# Fitting a helical minibinder to a BrnT toxin

The starting design was a 93-residue helical minibinder, set against the strands and loops of a bacterial BrnT family toxin.

Target: MKIECNPAKDKINQKKHGISLAAAAGMDWSRATIIQDERYDYGEDRYWVVDYIDNGKRLYILACTMQGQIIRAISLRKANKREVKRYGKQD

Starting design: NPLSPSDQALRSLLLIAFPYAIERAYREIARRRGLSRREKRREIFRRARDQLYRMVAYGPSRGRLRRILSDRELKRVVNEVVDELEREDRRRQ

The two are predicted to dock like this:
Amino acid sequence: MKIECNPAKDKINQKKHGISLAAAAGMDWSRATIIQDERYDYGEDRYWVVDYIDNGKRLYILACTMQGQIIRAISLRKANKREVKRYGKQD
Amino acid sequence: NPLSPSDQALRSLLLIAFPYAIERAYREIARRRGLSRREKRREIFRRARDQLYRMVAYGPSRGRLRRILSDRELKRVVNEVVDELEREDRRRQ
């Protein structure tokens, strides 16, 4: 899996969310939900990938963009209660 | 014939996700009895494509998804990934 992250953004993500952006490399895409993020004009196509990591039970939200064939991770956080209810795949 | 930049970006993301859907389908189907190798690949393709389309919530139509990644292209990727999975399984025996 081809994921890159900016070291400065990774430090911000660790401070804000307690999670390294590098953890996104452990995502199990077979259970992913992919949502195009159209809330703003970012000047690039942005996506939310809602998924589990390392066979864990916690759902995460990855904000990302594509750079060629590489995912550029922007932020990674735990899904909130509403997001777990909507996108969870425990059944 | 060339995809828009937005379609190219979505295509790239789908191509990252699709092998995972294929492996899941492979693990469900590969050891079933009563199916030929060709029948198994057809069922793996059907399941993996359906999973890929379900992964993409809110937005792209099936028509847009088929322009971005045709069934012919999806079948080619299925065969490549299943070939690799079969090789891996043989090495473990």

The binder's first helix lay across a hydrophobic patch formed by the target's Trp29, Ile34, Tyr47, Met66 and Ile71. The end of its second helix and the following loop made backbone hydrogen bonds to the target's Ile34 and reached toward Arg86 and Tyr87. All structures and binding effects here were computed rather than measured, so they may be mistaken.

Each new design was compared with the baseline, the best design up to that point.

## The first helix and the strand edge

The first design carried S6D/L10F. The binder's Ser6 had hydrogen-bonded to the target's Asp45, and the backbone of Leu10 to the target's Tyr47. The pair was predicted to be very harmful, and no reliable binding pose emerged. An aspartate beside Asp45 may have been repelled, though the bulky phenylalanine could also have been responsible.

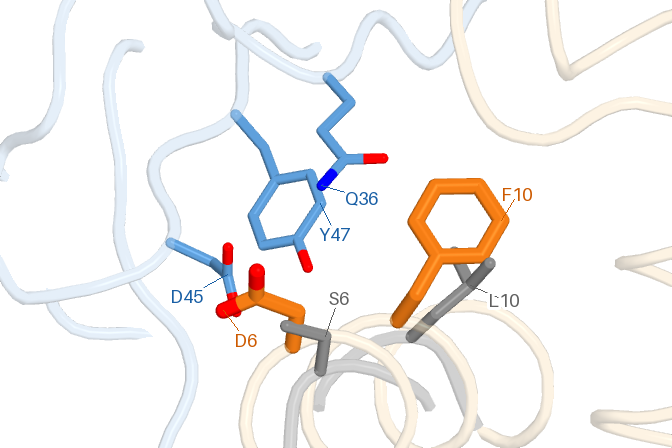
S6D/L10F near the target's Gln36, Asp45 and Tyr47, with old side chains gray, new ones orange and target residues blue. Each close-up shows one of several predicted models, with close polar atoms joined by dashes; the discussion ignores those that don't recur across predictions.

L13E/A57N replaced Leu13, which sat in the middle of the target's hydrophobic patch, and Ala57, whose backbone bonded to the target's Ile34. Predicted affinity decreased sharply, and the binder could not be placed with confidence. Burying a charge among nonpolar side chains is costly, which made Glu13 the likelier suspect.

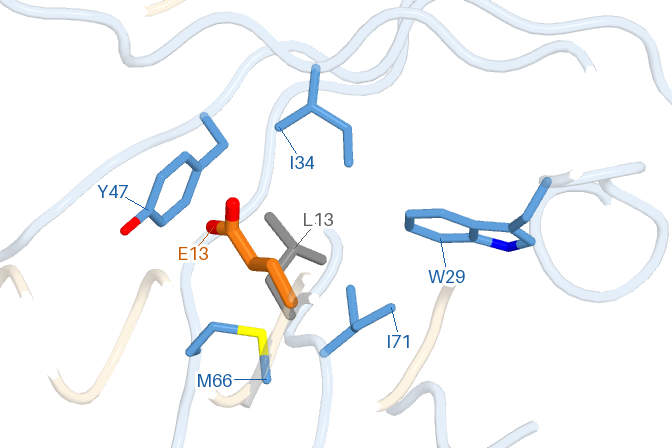
L13E laid onto the earlier design's pose, among the target's Trp29, Ile34, Tyr47, Met66 and Ile71.

P5K/S6Y/A57F changed Ser6 and Ala57 together with Pro5, which only grazed the target's Asp45. This design was inferior by the score. Tyr6 gave up the hydrogen bond to Asp45 and lay against the target's Gln36, Glu44 and Asp45, bonding to the Glu44 backbone, while Phe57 met Thr33 and Tyr87. The added contacts did not explain the decline.

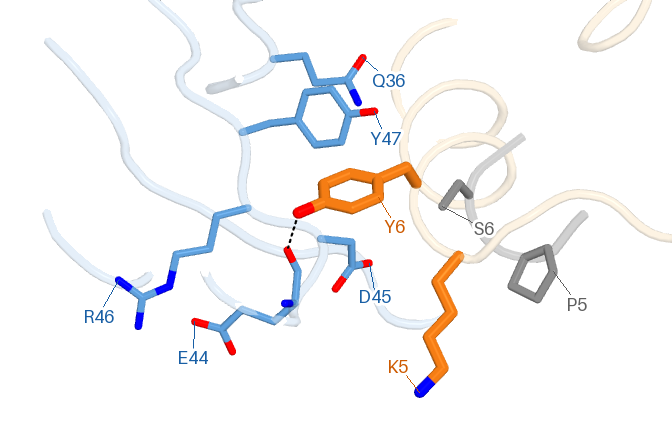
S6Y and P5K beside the target's Gln36, Glu44, Asp45 and Tyr47.

Y20A removed a first-helix ring that rested on the target's Trp29 and Ser30. Predicted affinity increased, and this design became the baseline. Ala20 touched the same residues, so the ring was apparently unnecessary, though the contacts did not reveal why losing it helped.

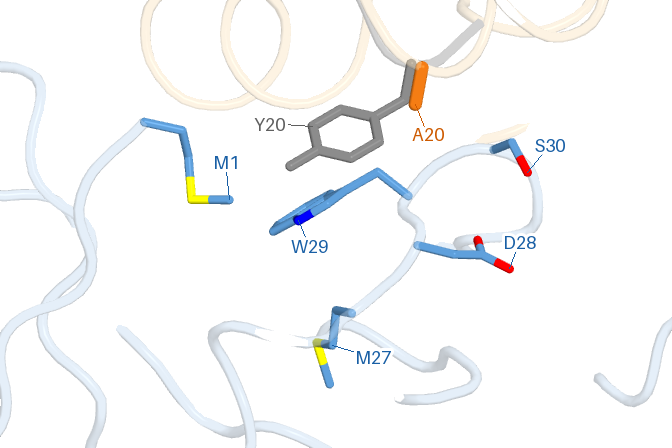
Y20A next to the target's Trp29 and Ser30.

At the end of the second helix, M55N replaced a methionine that touched the target's Ser30 and shared a backbone hydrogen bond with Ile34. The design was far inferior by the score. Asn55 kept that bond and added one to the Ser30 backbone, but the binder's Ala9, Ala17 and Gln51 lost their contacts with Met66, Trp29 and Ser30, respectively. A short polar side chain may have seated the helices less well, despite a new salt bridge from the binder's Arg24 to the target's Asp28.

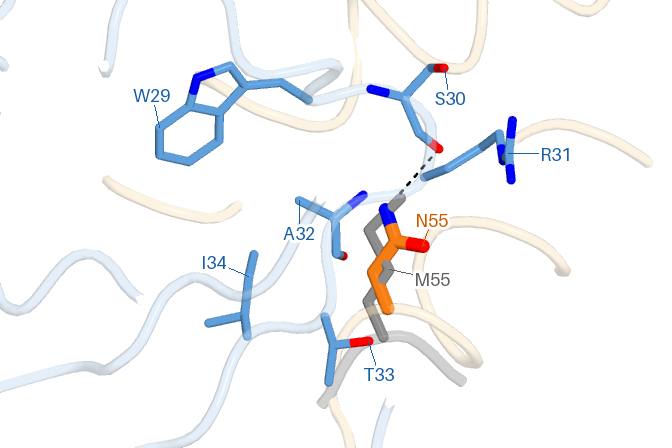
M55N along the target's stretch from Trp29 to Ile34.

L13I/L14F/A20L altered Leu13 in the hydrophobic patch, Leu14 at the fringe of the target's Ile34, and Ala20 beside Trp29 and Ser30. The combination was predicted to be very harmful and gave no dependable pose. Isoleucine branches closer to the backbone than leucine and may have fitted poorly, but either of the other replacements could have crowded the interface.

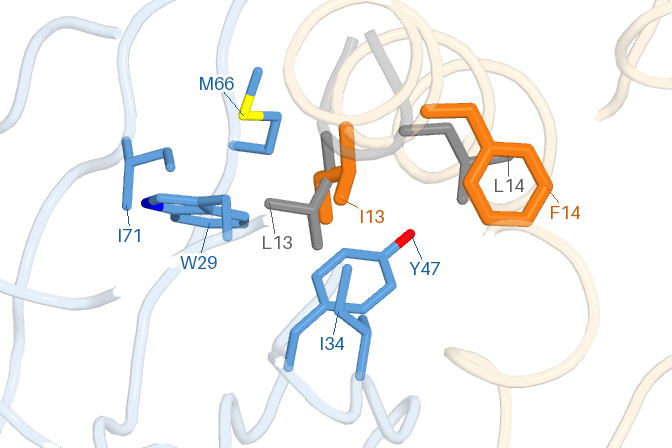
L13I and L14F at the target's Trp29, Ile34, Tyr47, Met66 and Ile71.

## The third helix and the surrounding rim

In V56T/S61I, the outgoing Val56 had only brushed the target's Ile34, and Ser61, in the third helix, had no lasting partner. The pair was predicted to be helpful and joined Y20A in the baseline. Ile61 lay across the target's Ile34, Ile35 and Gln36, while Thr56 stayed peripheral. The binder's Tyr58 gained contact with the target's Thr33 and the Arg86 backbone, although Ser12 and Ala57 lost their hydrogen bonds. Covering the strand with a hydrophobic side chain was a plausible source of the gain, but neither replacement was tested alone.

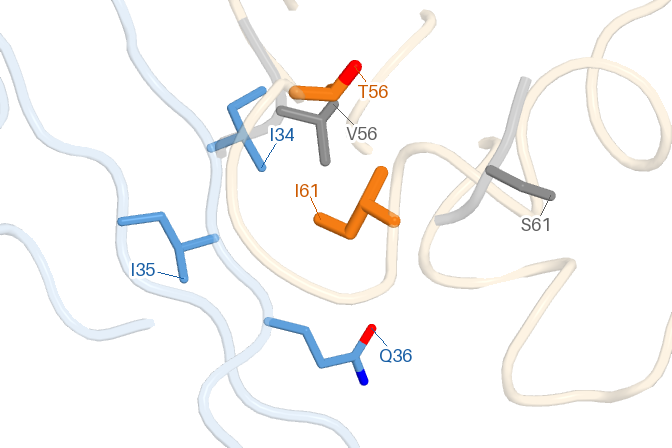
S61I and V56T by the target's Ile34, Ile35 and Gln36, with the old binder laid onto the new pose.

G63R replaced a third-helix glycine that made no regular contact with the target. It was predicted to be harmless but no improvement, and the baseline stood. Arg63 found no partner either.

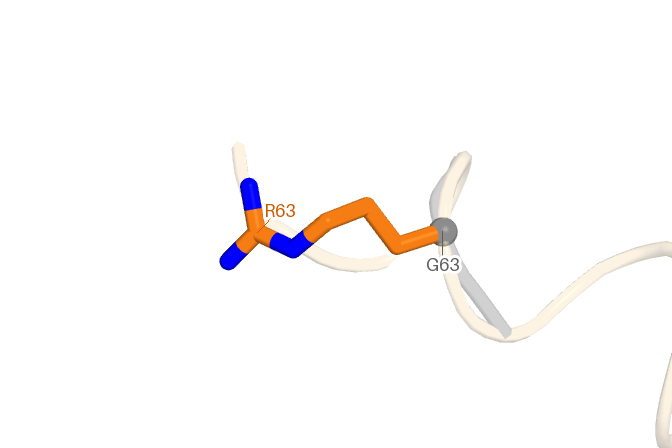
G63R, with no target residue near enough to draw.

Back on the first helix, S12A trimmed a serine that skimmed the target's Met66, Gly68 and Gln69. Predicted affinity held about level, so the replacement was not kept. Ala12 made the same light contacts, suggesting that the hydroxyl contributed little.

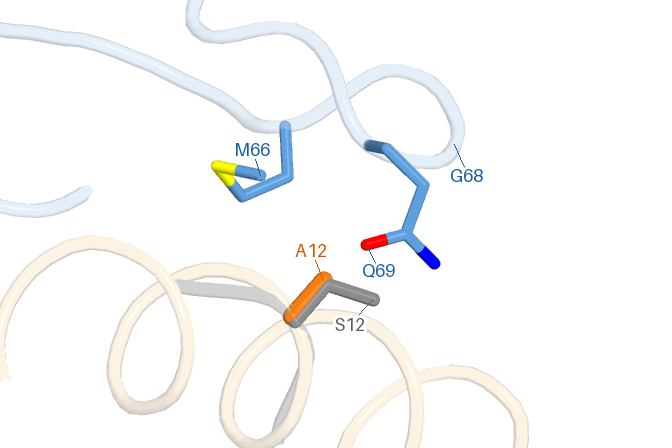
S12A near the target's Met66, Gly68 and Gln69.

M55F/Y58Q changed Met55, by the target's Ser30 and Ile34, and Tyr58, which lay against Thr33, Arg86 and Tyr87. Predicted affinity decreased steeply. Phe55 took over the tyrosine's partners and lost the backbone bond to Ile34, while Gln58 disengaged. A ring supplied from another position apparently could not substitute for the original arrangement.

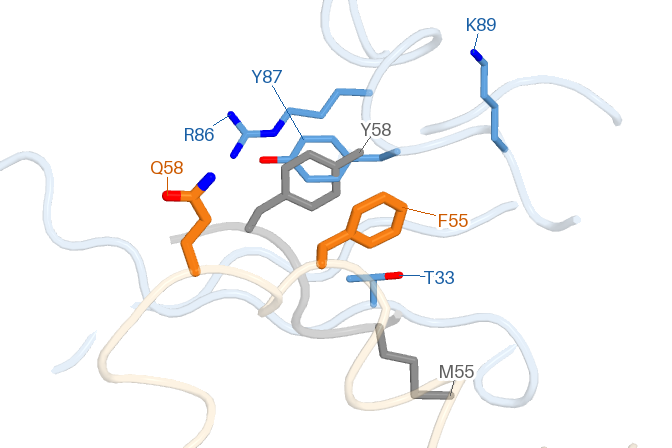
M55F/Y58Q near the target's Thr33, Arg86 and Tyr87, with the old binder laid onto the new pose.

R64Y exchanged the third-helix arginine that hydrogen-bonded to the target's Gln36. On its own, this replacement was predicted to be harmful. Tyr64 made no lasting contact, probably because a rigid ring could not reach Gln36 as the long, flexible arginine had.

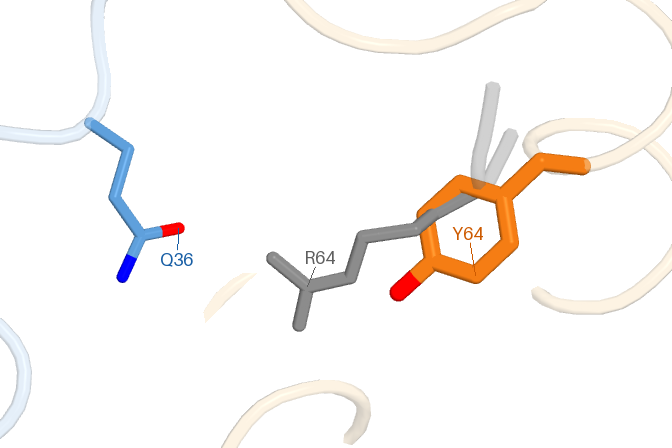
R64Y and the target's Gln36.

## The helix face from Asp45 to Ser30

L13T/I16M/R24K involved Leu13 in the patch, Ile16 against the target's Lys2, Trp29 and Ile71, and Arg24 beside Ser30. The design was far inferior by the score, with no trustworthy pose. A small, polar threonine probably filled the patch badly, although the other replacements may have contributed.

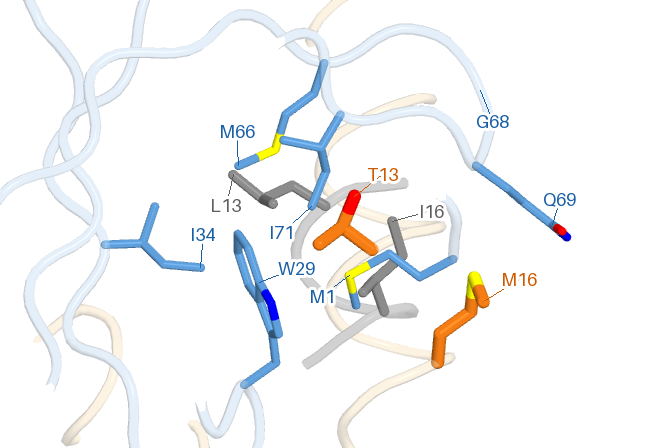
L13T and I16M near the target's Met1, Trp29, Ile34, Met66 and Ile71.

A9R/A21I/I22V replaced Ala9, which touched the target's Met66, and Ala21 and Ile22, neither of which engaged the target. This design was superior by the score, and all three replacements entered the baseline. Arg9 kept the Met66 contact and formed a salt bridge with the target's Asp45, Ile21 reached Ser30, and Val22 stayed clear. Arginine suited a site with a nonpolar surface beside an acid, though its share of the gain could not be separated out.

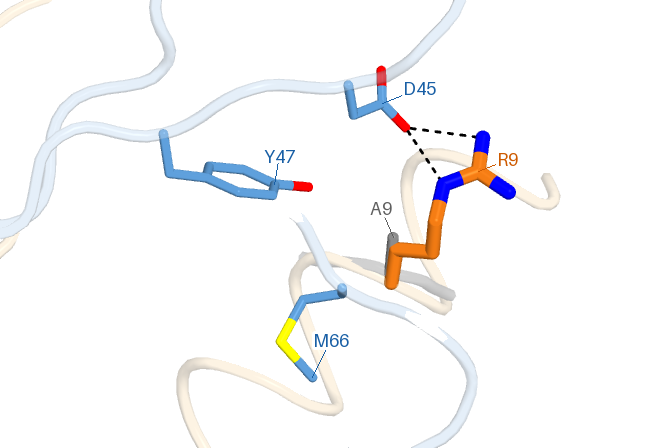
A9R with the target's Asp45, Tyr47 and Met66.

A20Y restored the original tyrosine where alanine touched the target's Trp29 and Ser30. Predicted affinity was essentially unchanged, and Ala20 stayed. Tyr20 also reached the target's Met1, while the binder's Tyr58 lost its packing against Arg86. The earlier advantage of alanine therefore seemed to depend on the rest of the design.

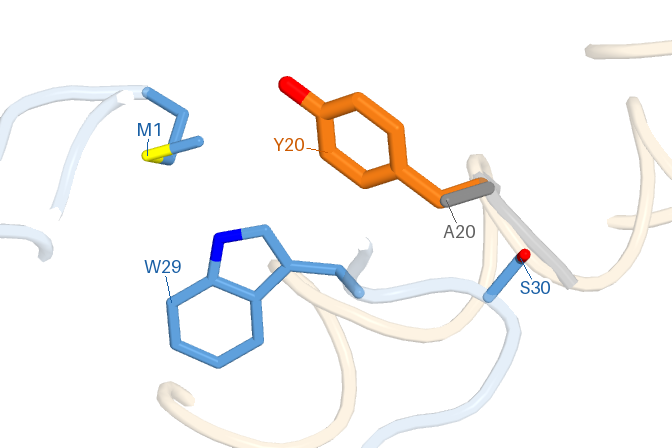
A20Y beside the target's Met1, Trp29 and Ser30.

P2E/I21A/M55R changed Pro2, which had no target partner, Ile21 at the target's Ser30, and Met55, by then against Ala32 and Ile34. Together they were predicted to be harmful. Arg55 added hydrogen bonds to the target's Thr33 and the backbones of Arg31 and Tyr87, but Ala21 hardly reached Ser30, the binder's Ala17 left Trp29, and Tyr58 let go of Arg86. The new polar bonds may not have repaid the lost packing.

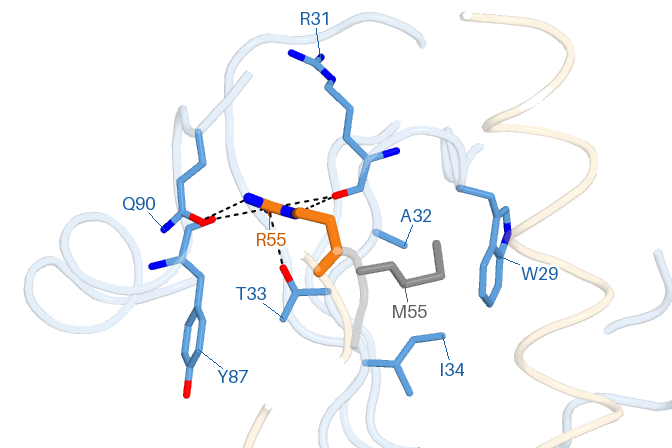
M55R near the target's Arg31, Ala32, Thr33, Ile34 and Tyr87.

I16W enlarged the isoleucine that lay against the target's Lys2 and Ile71. Predicted affinity decreased. Trp16 touched the target's Met1, Trp29 and Ile71 but no longer Lys2. The contacts gave no clear cause, though the ring may have been too bulky for the edge of the patch.

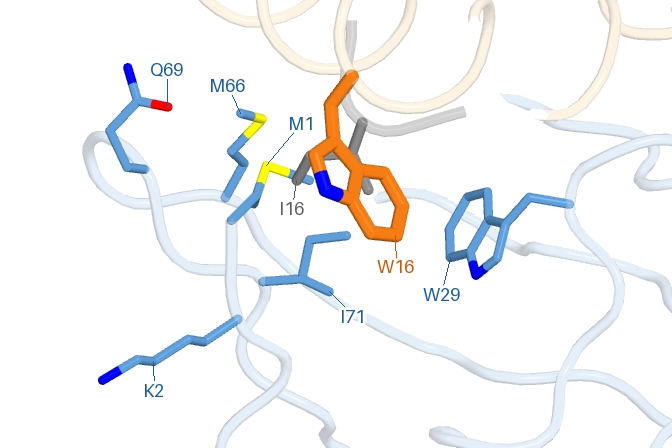
I16W among the target's Met1, Lys2, Trp29 and Ile71.

## The fourth helix and the central interface

V82A shortened a fourth-helix valine with no consistent target contact. The design was about equal by the score and was not carried forward. Ala82 likewise stayed away from the target.

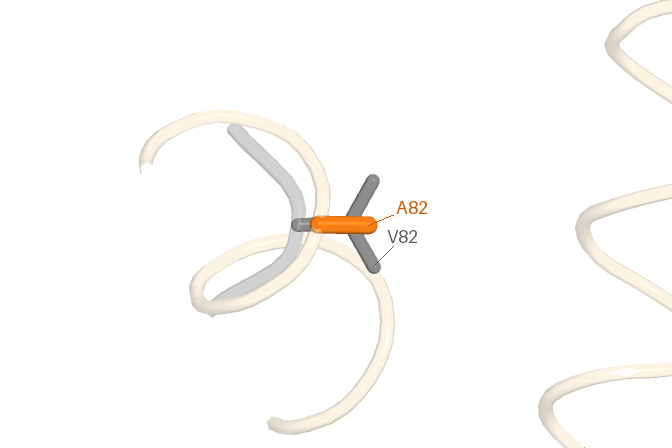
V82A, with no target residue within drawing distance.

L13V changed only the leucine that spanned the target's hydrophobic patch. It was predicted to be very harmful. Val13 still touched Ile34, Tyr47 and Met66 but fell short of Trp29 and Ile71. Being nonpolar was apparently not enough without leucine's reach and shape, a reading consistent with the designs that carried glutamate, isoleucine or threonine here.

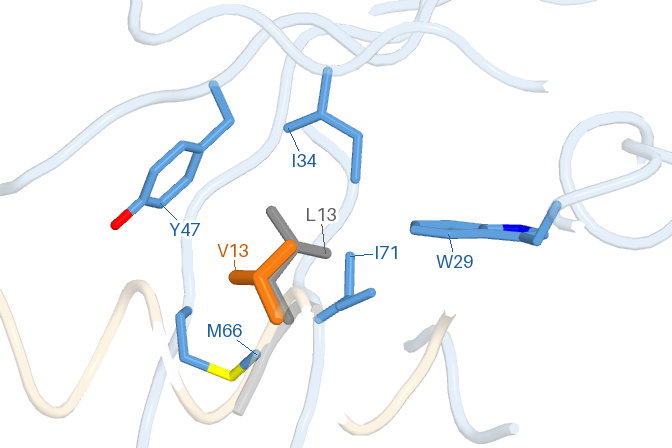
L13V facing the target's Trp29, Ile34, Tyr47, Met66 and Ile71.

R24Q/I61N replaced Arg24, which touched the target's Ser30 and the like-charged Arg31, and Ile61, which covered Ile34, Ile35 and Gln36. The design was inferior by the score. Gln24 only grazed Ser30, and Asn61 lost hold of the strand. Any relief from charge repulsion seemed to be outweighed by lost packing.

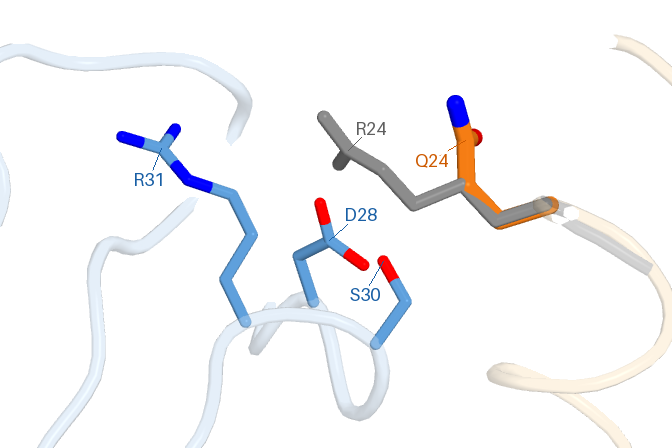
R24Q near the target's Asp28, Ser30 and Arg31.

## The whole interface

The best design overall was the one made with A9R/A21I/I22V, which also carried Y20A and V56T/S61I. It was far superior to the start by the score, and its interface was predicted with confidence.

Final design: NPLSPSDQRLRSLLLIAFPAIVERAYREIARRRGLSRREKRREIFRRARDQLYRMTAYGPIRGRLRRILSDRELKRVVNEVVDELEREDRRRQ

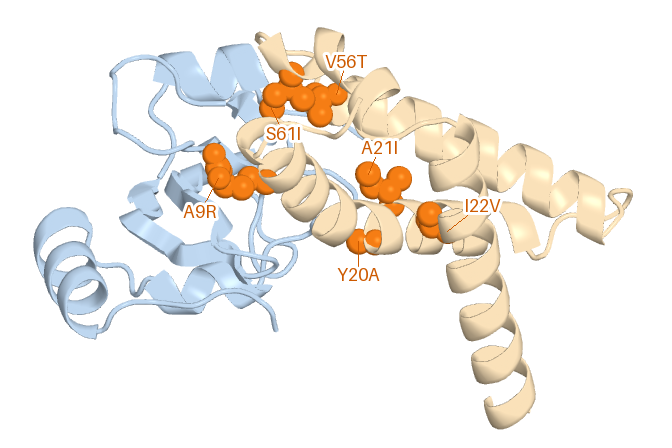
The final complex, with the target pale blue, the binder pale orange and the side chains that differ from the start as orange spheres.

The predictions favored a binder anchored by Leu13 in the target's hydrophobic patch, with Ile16 rather than a large ring beside it. Near the target's Asp45 they favored hydrogen-bond donors and positive charge, supplied by Ser6 and Arg9. At Trp29 and Ser30, the binder's small Ala20 sufficed, with Ile21 alongside.

Along the target's Ala32 to Gln36, the preferred designs used Met55 for nonpolar contact and a backbone bond, Ile61 for hydrophobic cover, and Arg64 to reach Gln36. The binder's aromatic Tyr58 extended the interface to the target's Arg86 and Tyr87. Ile21, Arg9, Ile61, Ser6 and Tyr58 were supported only by designs with several replacements, so their individual roles were less certain.

The predictions argued against shortening Leu13 or making it polar, replacing Met55 with asparagine, putting bulky rings at positions 16 or 64, and, more tentatively, placing an acid beside the target's Asp45. Extra hydrogen bonds were not favored where they came at the cost of existing packing.